The target was a type II toxin-antitoxin system mRNA interferase toxin of the RelE/StbE family, from Leptolyngbyaceae.

Target sequence: MAYRVEFKTEALAEIERLSPTNQERVLRKIRWLGDHFEQLTPQALTGNLSGLFKLRIGDYRSLYSFNDETELITIHRIGHRSGIYL

Starting nanobody, numbered sequentially along the chain: QVQLQESGGGLVQAGGSLRVSCAASGRTAIIYIMAWFRQAPGKEREFLAAMSLLLYTKYGDSVRGRFTISRDYAKNSVDLQLDGLRPEDTAVYYCAATLSVHLVRLKGTFSYWGQGTQVTVSS

Structure prediction before any mutation:
Amino acid sequence: MAYRVEFKTEALAEIERLSPTNQERVLRKIRWLGDHFEQLTPQALTGNLSGLFKLRIGDYRSLYSFNDETELITIHRIGHRSGIYL
Amino acid sequence: QVQLQESGGGLVQAGGSLRVSCAASGRTAIIYIMAWFRQAPGKEREFLAAMSLLLYTKYGDSVRGRFTISRDYAKNSVDLQLDGLRPEDTAVYYCAATLSVHLVRLKGTFSYWGQGTQVTVSS
């Protein structure tokens, strides 16, 4: 039912740089992603980001991957939509 | 370097309640897992509760249902609400923190520890 969530070191650093309000918003949405993942259609990225998926969090995005066999989501990046895809 | 500071301890009558708080400060404000332990004189340190960055929780068996852990991102603190207190709960309560992201590995060493706050429960 629920997928476990892990963070790459880069994503943790990106969260730390957010305001406390944005940290809470981002972390709540990422928890929601893990809790509901089986009912979601992941939104894939293309090009140099192929293999990753995006989660929309207001003006922010989280880039993640997942493994259905281990039921694990890995958060790779977190950032403002204007710069996260670079 | 993370620094942890506990507050909220004190003397309370049996059956009463207390709220202990752990504030984190230092170079990084985000702690992956924050936990509460206690140690009474002559006893080993006992795990009470832990909370992950995503608010998942784990509780020690002896305190399940009586103690509640919560996190405040704005204050970067983790609190433990102590309800239904008994004289056996008398101890120094310690806050601890680690960069481990897995609650199931709470057997490992926590890297940062507070100084502790005394909780005394009288009959």

Every structure and binding effect described here is a computational prediction, not a measurement.

The first round swapped T to R at position 28, in the binder's CDR1, where the threonine only grazed target E16. Predicted binding was essentially unchanged, and the starting design remained the incumbent. The arginine lay against E16 and formed a salt bridge with it, while binder I30 lost touch with target I15. The new charge pair and the lost hydrophobic contact may have roughly cancelled.

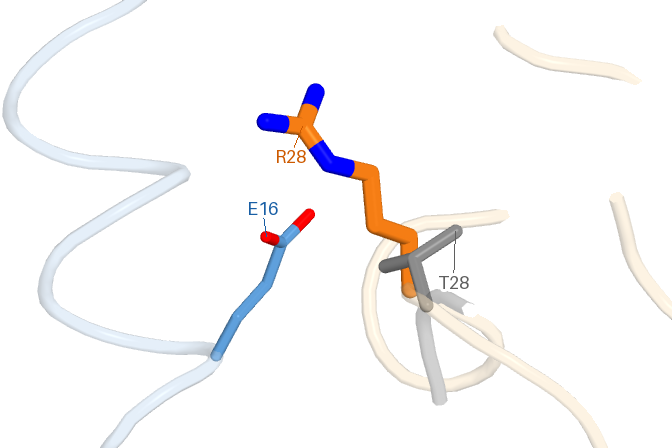
T to R at position 28 beside target E16, with the old side chain in gray, the new one in orange and the target in blue. Dashes in these pictures mark polar contacts in a single prediction; the description keeps to bonds found in a majority of the models.

Round 2 changed L to N at position 53 in CDR2. The leucine had rested on target F7 and L27. The calculation disfavored the swap, and it was dropped. No reliable binding mode emerged for the variant. Asparagine is close to leucine in size but polar, so it was probably a poor partner for an aromatic ring and an aliphatic side chain.

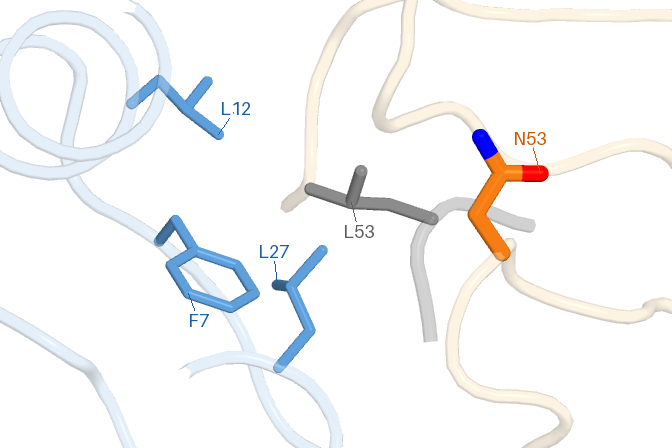
L to N at position 53, with target F7, L12 and L27.

In round 3 the swap was L to Y at position 55, also in CDR2, where the leucine's only contact was a backbone hydrogen bond to target R31. By the model, this variant was less likely to bind, so the incumbent stood. The nanobody could not be placed on the target with any certainty. A bulky ring may have been hard to fit where the main chain had to approach R31.

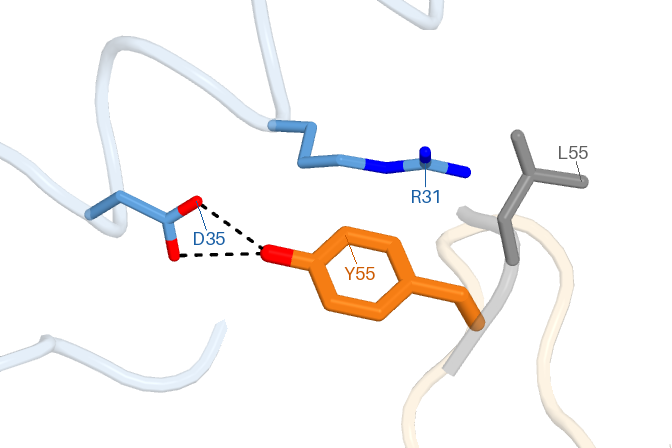
L to Y at position 55, with target R31 and D35.

Round 4 swapped L to G at position 55, replacing the same leucine whose backbone bonded to target R31. Predicted binding was greatly improved, and the variant became the incumbent. Glycine kept the hydrogen bond, and the other changes appeared in CDR1: binder R27 gained a salt bridge to target E16 and binder I31 settled against that glutamate, while binder I30 left target I15 and E16. With tyrosine worse than leucine and glycine much better, a side chain here seems to have been a hindrance. Its removal, or glycine's wider range of backbone angles, may have let the nanobody seat itself better.

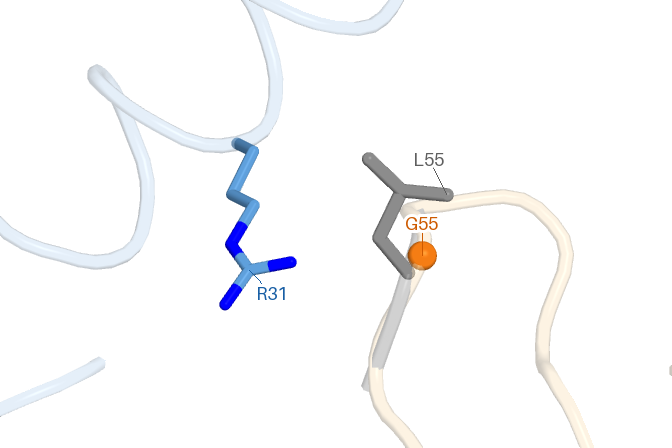
L to G at position 55, with target R31.

Round 5 made the swap I to V at position 30 in the binder's CDR1, where the isoleucine now lay against target Q23. The predicted effect was positive, and the valine was carried forward in a new incumbent. It kept the Q23 contact, although binder L53 lost its contact with target L27. Valine is branched like isoleucine but a carbon shorter and may have fitted more comfortably, but the contacts did not account for the gain.

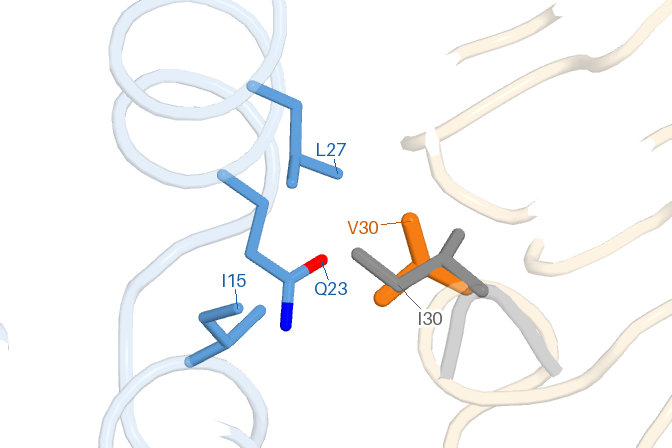
I to V at binder position 30, with target I15, Q23 and L27.

Round 6 combined S to N at position 52 in CDR2 with G to E at position 108 in CDR3. Neither old residue had a lasting contact with the target. The calculation favored the pair, and both swaps joined the incumbent. The new residues also stayed clear of the target, but binder L53 regained target L27. An indirect effect on loop shape was plausible, though the benefit could not be assigned to either swap alone.

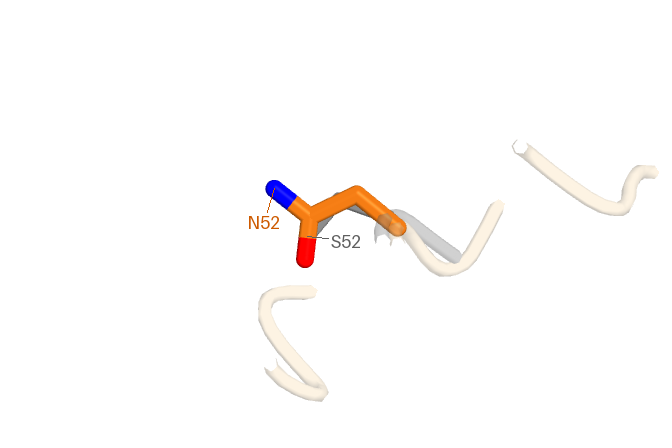
S to N at position 52, with no target residue near enough to be drawn.

Round 7 tested L to A at position 54 in CDR2. This leucine nestled among target V5, F7, L27, I30 and R31, and made a backbone hydrogen bond to R31. The variant was far less likely to bind, by the model, and was discarded. It had no dependable position on the target. The leucine had filled a largely hydrophobic pocket between a strand and a helix, and alanine's methyl group probably left much of that space empty.

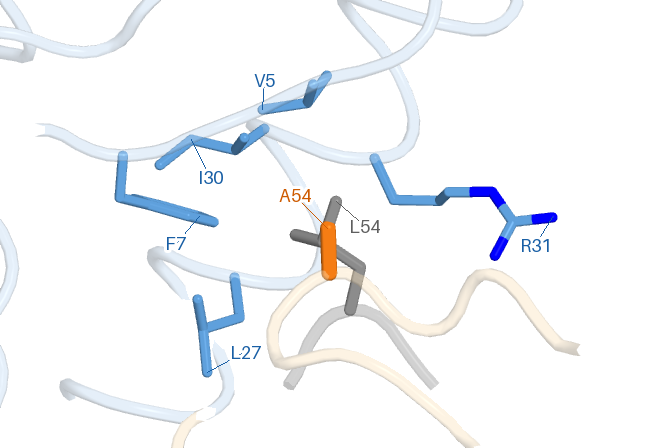
L to A at position 54, with target V5, F7, L27, I30 and R31.

The swap in round 8 was Y to H at position 56 in CDR2. The tyrosine lay along target R31 and hydrogen-bonded to target D35. Predicted binding was reduced, and the incumbent kept its tyrosine. Histidine made only glancing contact with either residue. Although it is also aromatic and able to form hydrogen bonds, it was probably too short to cover the arginine and reach the aspartate as the tyrosine ring and hydroxyl had.

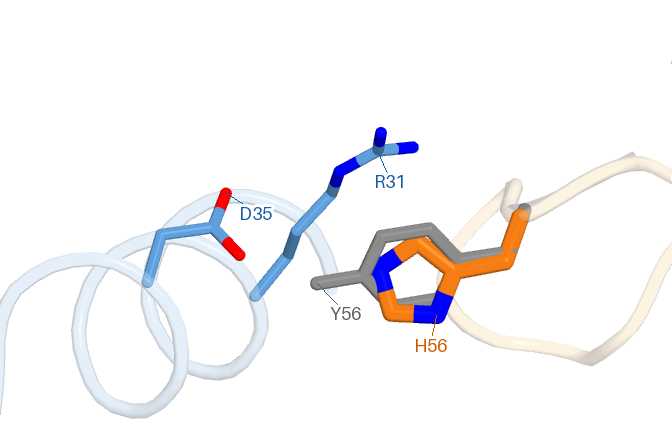
Y to H at position 56, with target R31 and D35.

Round 9 changed T to V at position 98, near the start of CDR3, where the threonine had no persistent contact with the target. The predicted effect was strongly negative, and the swap was rejected. Valine did not engage the target either, yet CDR1 loosened: binder T28 lost target E16, binder V30 lost target Q23, and binder I31 lost target I15. Threonine and valine have nearly the same shape, so the missing hydroxyl may have been supporting the loops from within the nanobody.

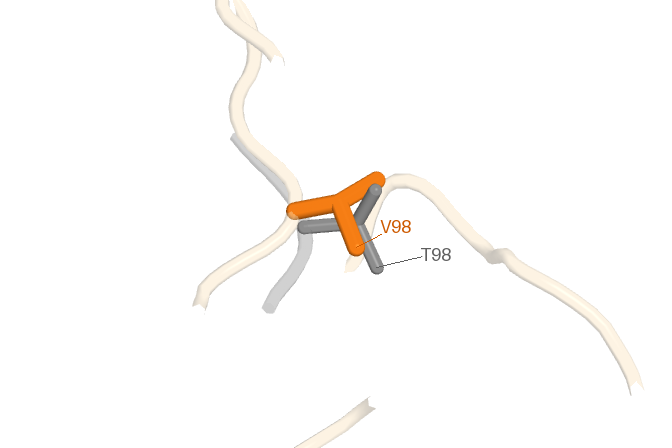
T to V at position 98, with no target residue in range to be drawn.

Round 10 swapped T to A at position 28, where the incumbent's threonine now sat against target E16. The calculation strongly disfavored it, and the threonine stayed. Alanine scarcely reached E16. Binder V30 moved from target Q23 to E16, binder R27 lost its salt bridge, and binder I31 lost target I15. Arginine had been tolerated here in the starting design, so the position may have needed enough side chain to meet E16 and steady the loop, not necessarily a threonine.

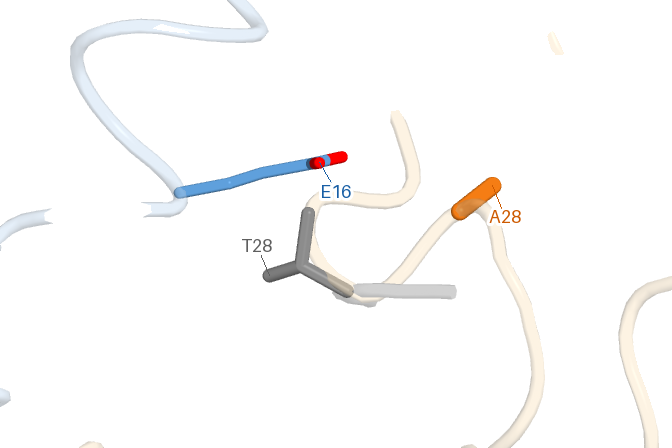
T to A at position 28 beside target E16, with the old binder laid onto the new pose.

In round 11 the swap was I to Y at position 31 in CDR1. The isoleucine leaned on target I15 and E16. Predicted binding was sharply reduced, leaving the incumbent in place. The model found no convincing arrangement for the complex. A compact aliphatic side chain suited this helical surface, and the longer, rigid tyrosine probably could not fit without pushing CDR1 away.

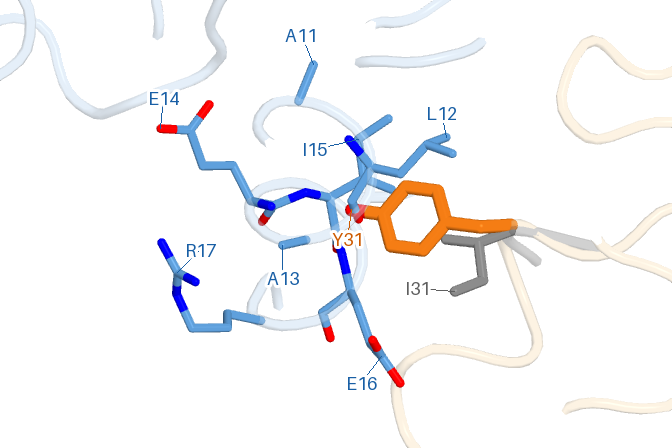
I to Y at position 31, with the variant laid onto the earlier design's pose and target residues A11 through R17 drawn.

Round 12 paired T to A at position 28 with L to A at position 54. The threonine had touched target E16, while the leucine had occupied the pocket of target V5, F7, L27, I30 and R31. By the model, the double variant was much less likely to bind, and neither swap was kept. Its placement on the target was uncertain. Each swap had been strongly disfavored alone, and together they presumably weakened the hold of both CDR1 and CDR2.

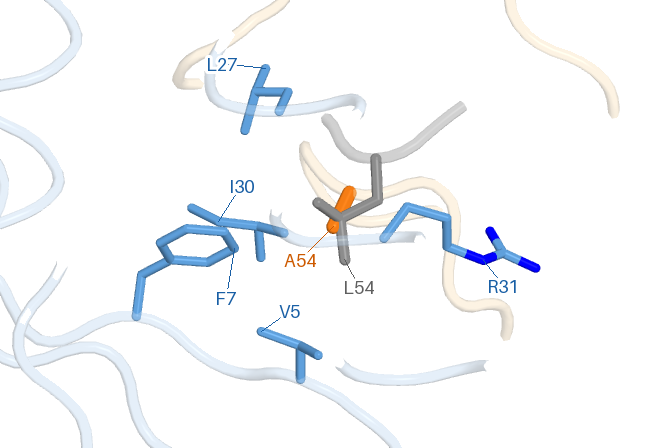
L to A at position 54, one of this round's swaps, with target V5, F7, L27, I30 and R31.

Round 13 swapped L to G at position 53, whose leucine covered target F7 and L27. The predicted effect was large and negative, so the incumbent was retained. Glycine lost F7 and only brushed L27. Binder V30 picked up a contact with target L27, and binder I31 lost target I15. Together with the asparagine result, this suggested that the position needed a sizeable nonpolar side chain, unlike position 55 in the same loop.

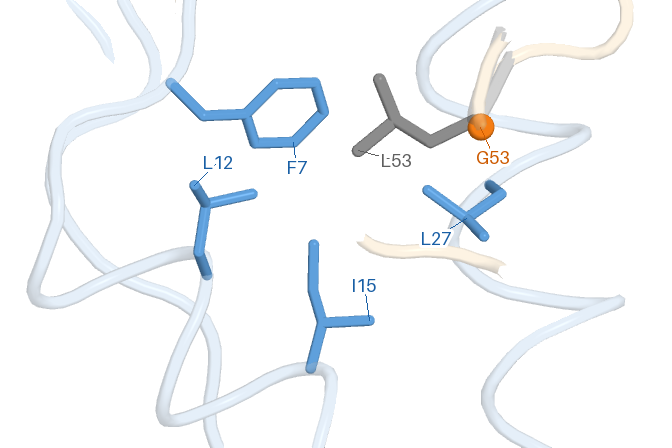
L to G at position 53, with target F7, L12, I15 and L27.

Round 14 joined I to L at position 33 in CDR1 with L to A at position 54. The isoleucine had no regular target contact, and the leucine filled the pocket around target V5, F7, L27, I30 and R31. This combination was heavily disfavored by the calculation and was set aside. Binder L33 stayed off the target, A54 kept only F7 and the backbone bond to R31, and the nanobody shifted. Binder N52 and Y56 bonded to the backbone of target V5 and Y3 respectively, and binder L53 reached target L12. Meanwhile binder R27 lost its salt bridge to E16, Y56 lost its bond to D35, and framework Y73 left target P20. Since the alanine had been very costly alone, the underfilled pocket was the likely main cause.

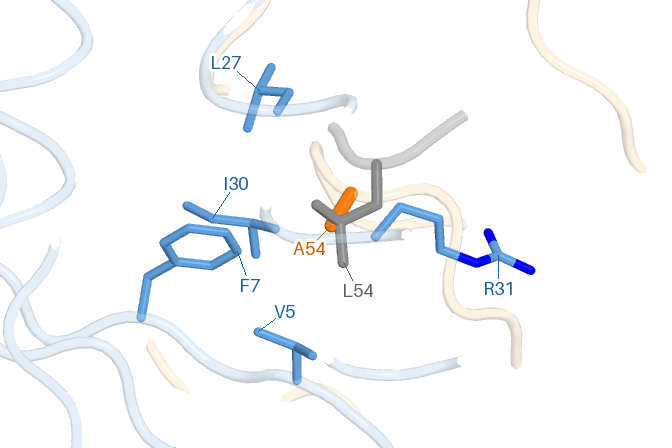
L to A at position 54, the CDR2 swap of this pair, with target V5, F7, L27, I30 and R31.

Round 15 changed L to N at position 103 in CDR3, where the leucine had no sustained contact with the target. Predicted binding stayed about the same, and the swap was not adopted. The asparagine made no lasting contact either. This side chain seemed to contribute little to the interface, which would explain why the same nonpolar-to-polar change was tolerated here but not at position 53.

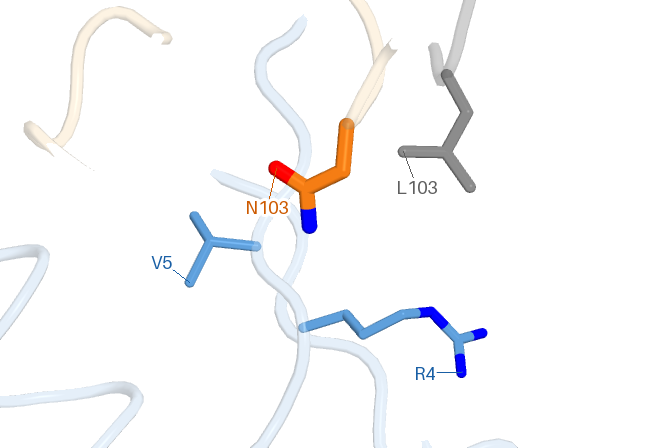
L to N at position 103, with target R4 and V5.

Round 16 combined I to L at position 33 with L to P at position 53. The isoleucine had been out of regular contact with the target, and the leucine had rested on target F7 and L27. The predicted effect was negative, and the incumbent was unchanged. Binder L33 remained off the target, P53 lost F7 and hardly met L27, and binder V30 gained a contact with target L27. Proline is nonpolar but short and constrains the backbone, so it may have failed to cover the patch, though neither swap was tested alone.

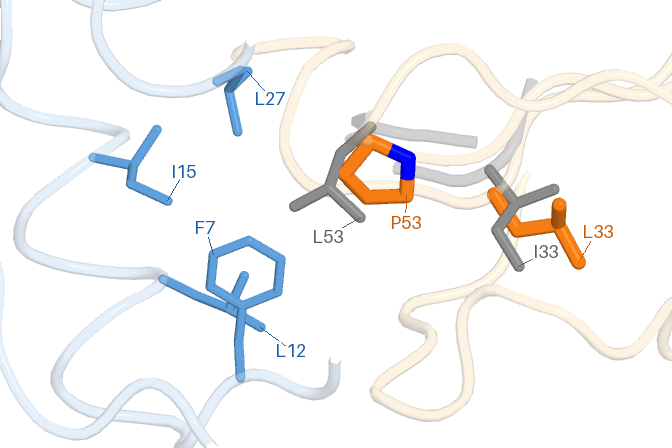
L to P at position 53 and I to L at position 33, with target F7, L12, I15 and L27.

Round 17 swapped L to P at position 53 and H to G at position 102 in CDR3. The leucine had contacted target F7 and L27. The histidine, hydrogen-bonded to target E6 in the starting design, by now only skimmed it. The variant was far less likely to bind, by the model, and was not kept. Proline again lost F7 and only grazed L27, glycine made no lasting contact, and the nanobody moved, taking binder Y73 off target P20. The loss at position 53 probably contributed, and glycine may have loosened CDR3, but their shares could not be separated.

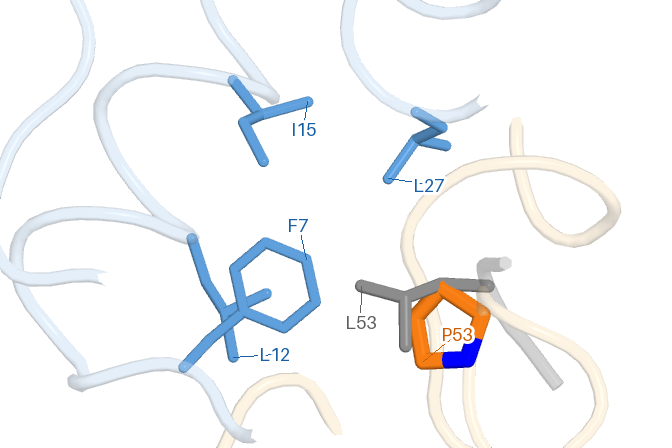
L to P at position 53, the CDR2 swap of this pair, with target F7, L12, I15 and L27.

The best design overall was the incumbent from round 6, carrying I to V at position 30, S to N at position 52, L to G at position 55 and G to E at position 108. Its predicted binding was greatly improved over the start, and its interface was modelled with confidence.

Final sequence: QVQLQESGGGLVQAGGSLRVSCAASGRTAVIYIMAWFRQAPGKEREFLAAMNLLGYTKYGDSVRGRFTISRDYAKNSVDLQLDGLRPEDTAVYYCAATLSVHLVRLKETFSYWGQGTQVTVSS

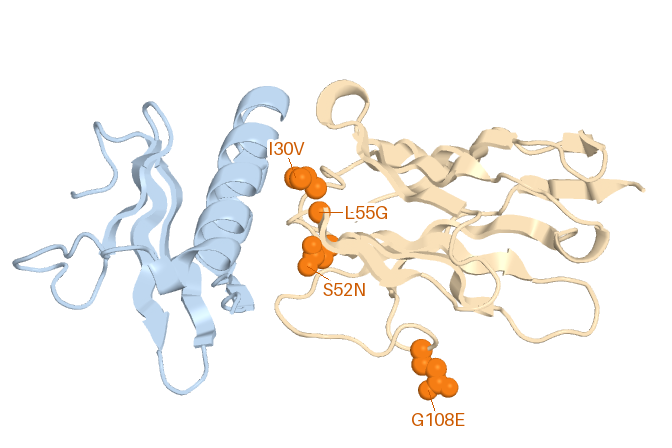
The whole final complex, with the target in pale blue, the binder in pale orange and the side chains that differ from the start as orange spheres.

The predictions favored a binder that covered the hydrophobic surface where the target's strand met a helix. CDR2 carried this part of the interface, with leucine at position 54 filling the pocket of target V5, F7, L27, I30 and R31, and leucine at position 53 covering F7 and L27. Position 55 did best as glycine, supplying just a backbone bond to target R31, and position 56 preferred tyrosine, long enough to lie along R31 and bond to D35.

In CDR1, the favored arrangement had a positive charge at binder position 27 paired with target E16, threonine at position 28 against the same glutamate, and compact branched side chains at positions 30 and 31, with valine on target Q23 and isoleucine on I15 and E16. Framework Y73 on target P20, Q23 and E24, and CDR3 V101 on target F7, completed the modelled interface, though neither was varied. Away from the target, the calculation favored keeping T98 and the pair N52 and E108, while position 103 tolerated a polar residue.

The changes to avoid, by these predictions, were a small or polar residue at position 53, shortening the side chain at 28, 54 or 56, a bulky aromatic at 31 or 55, and removing the hydroxyl at 98.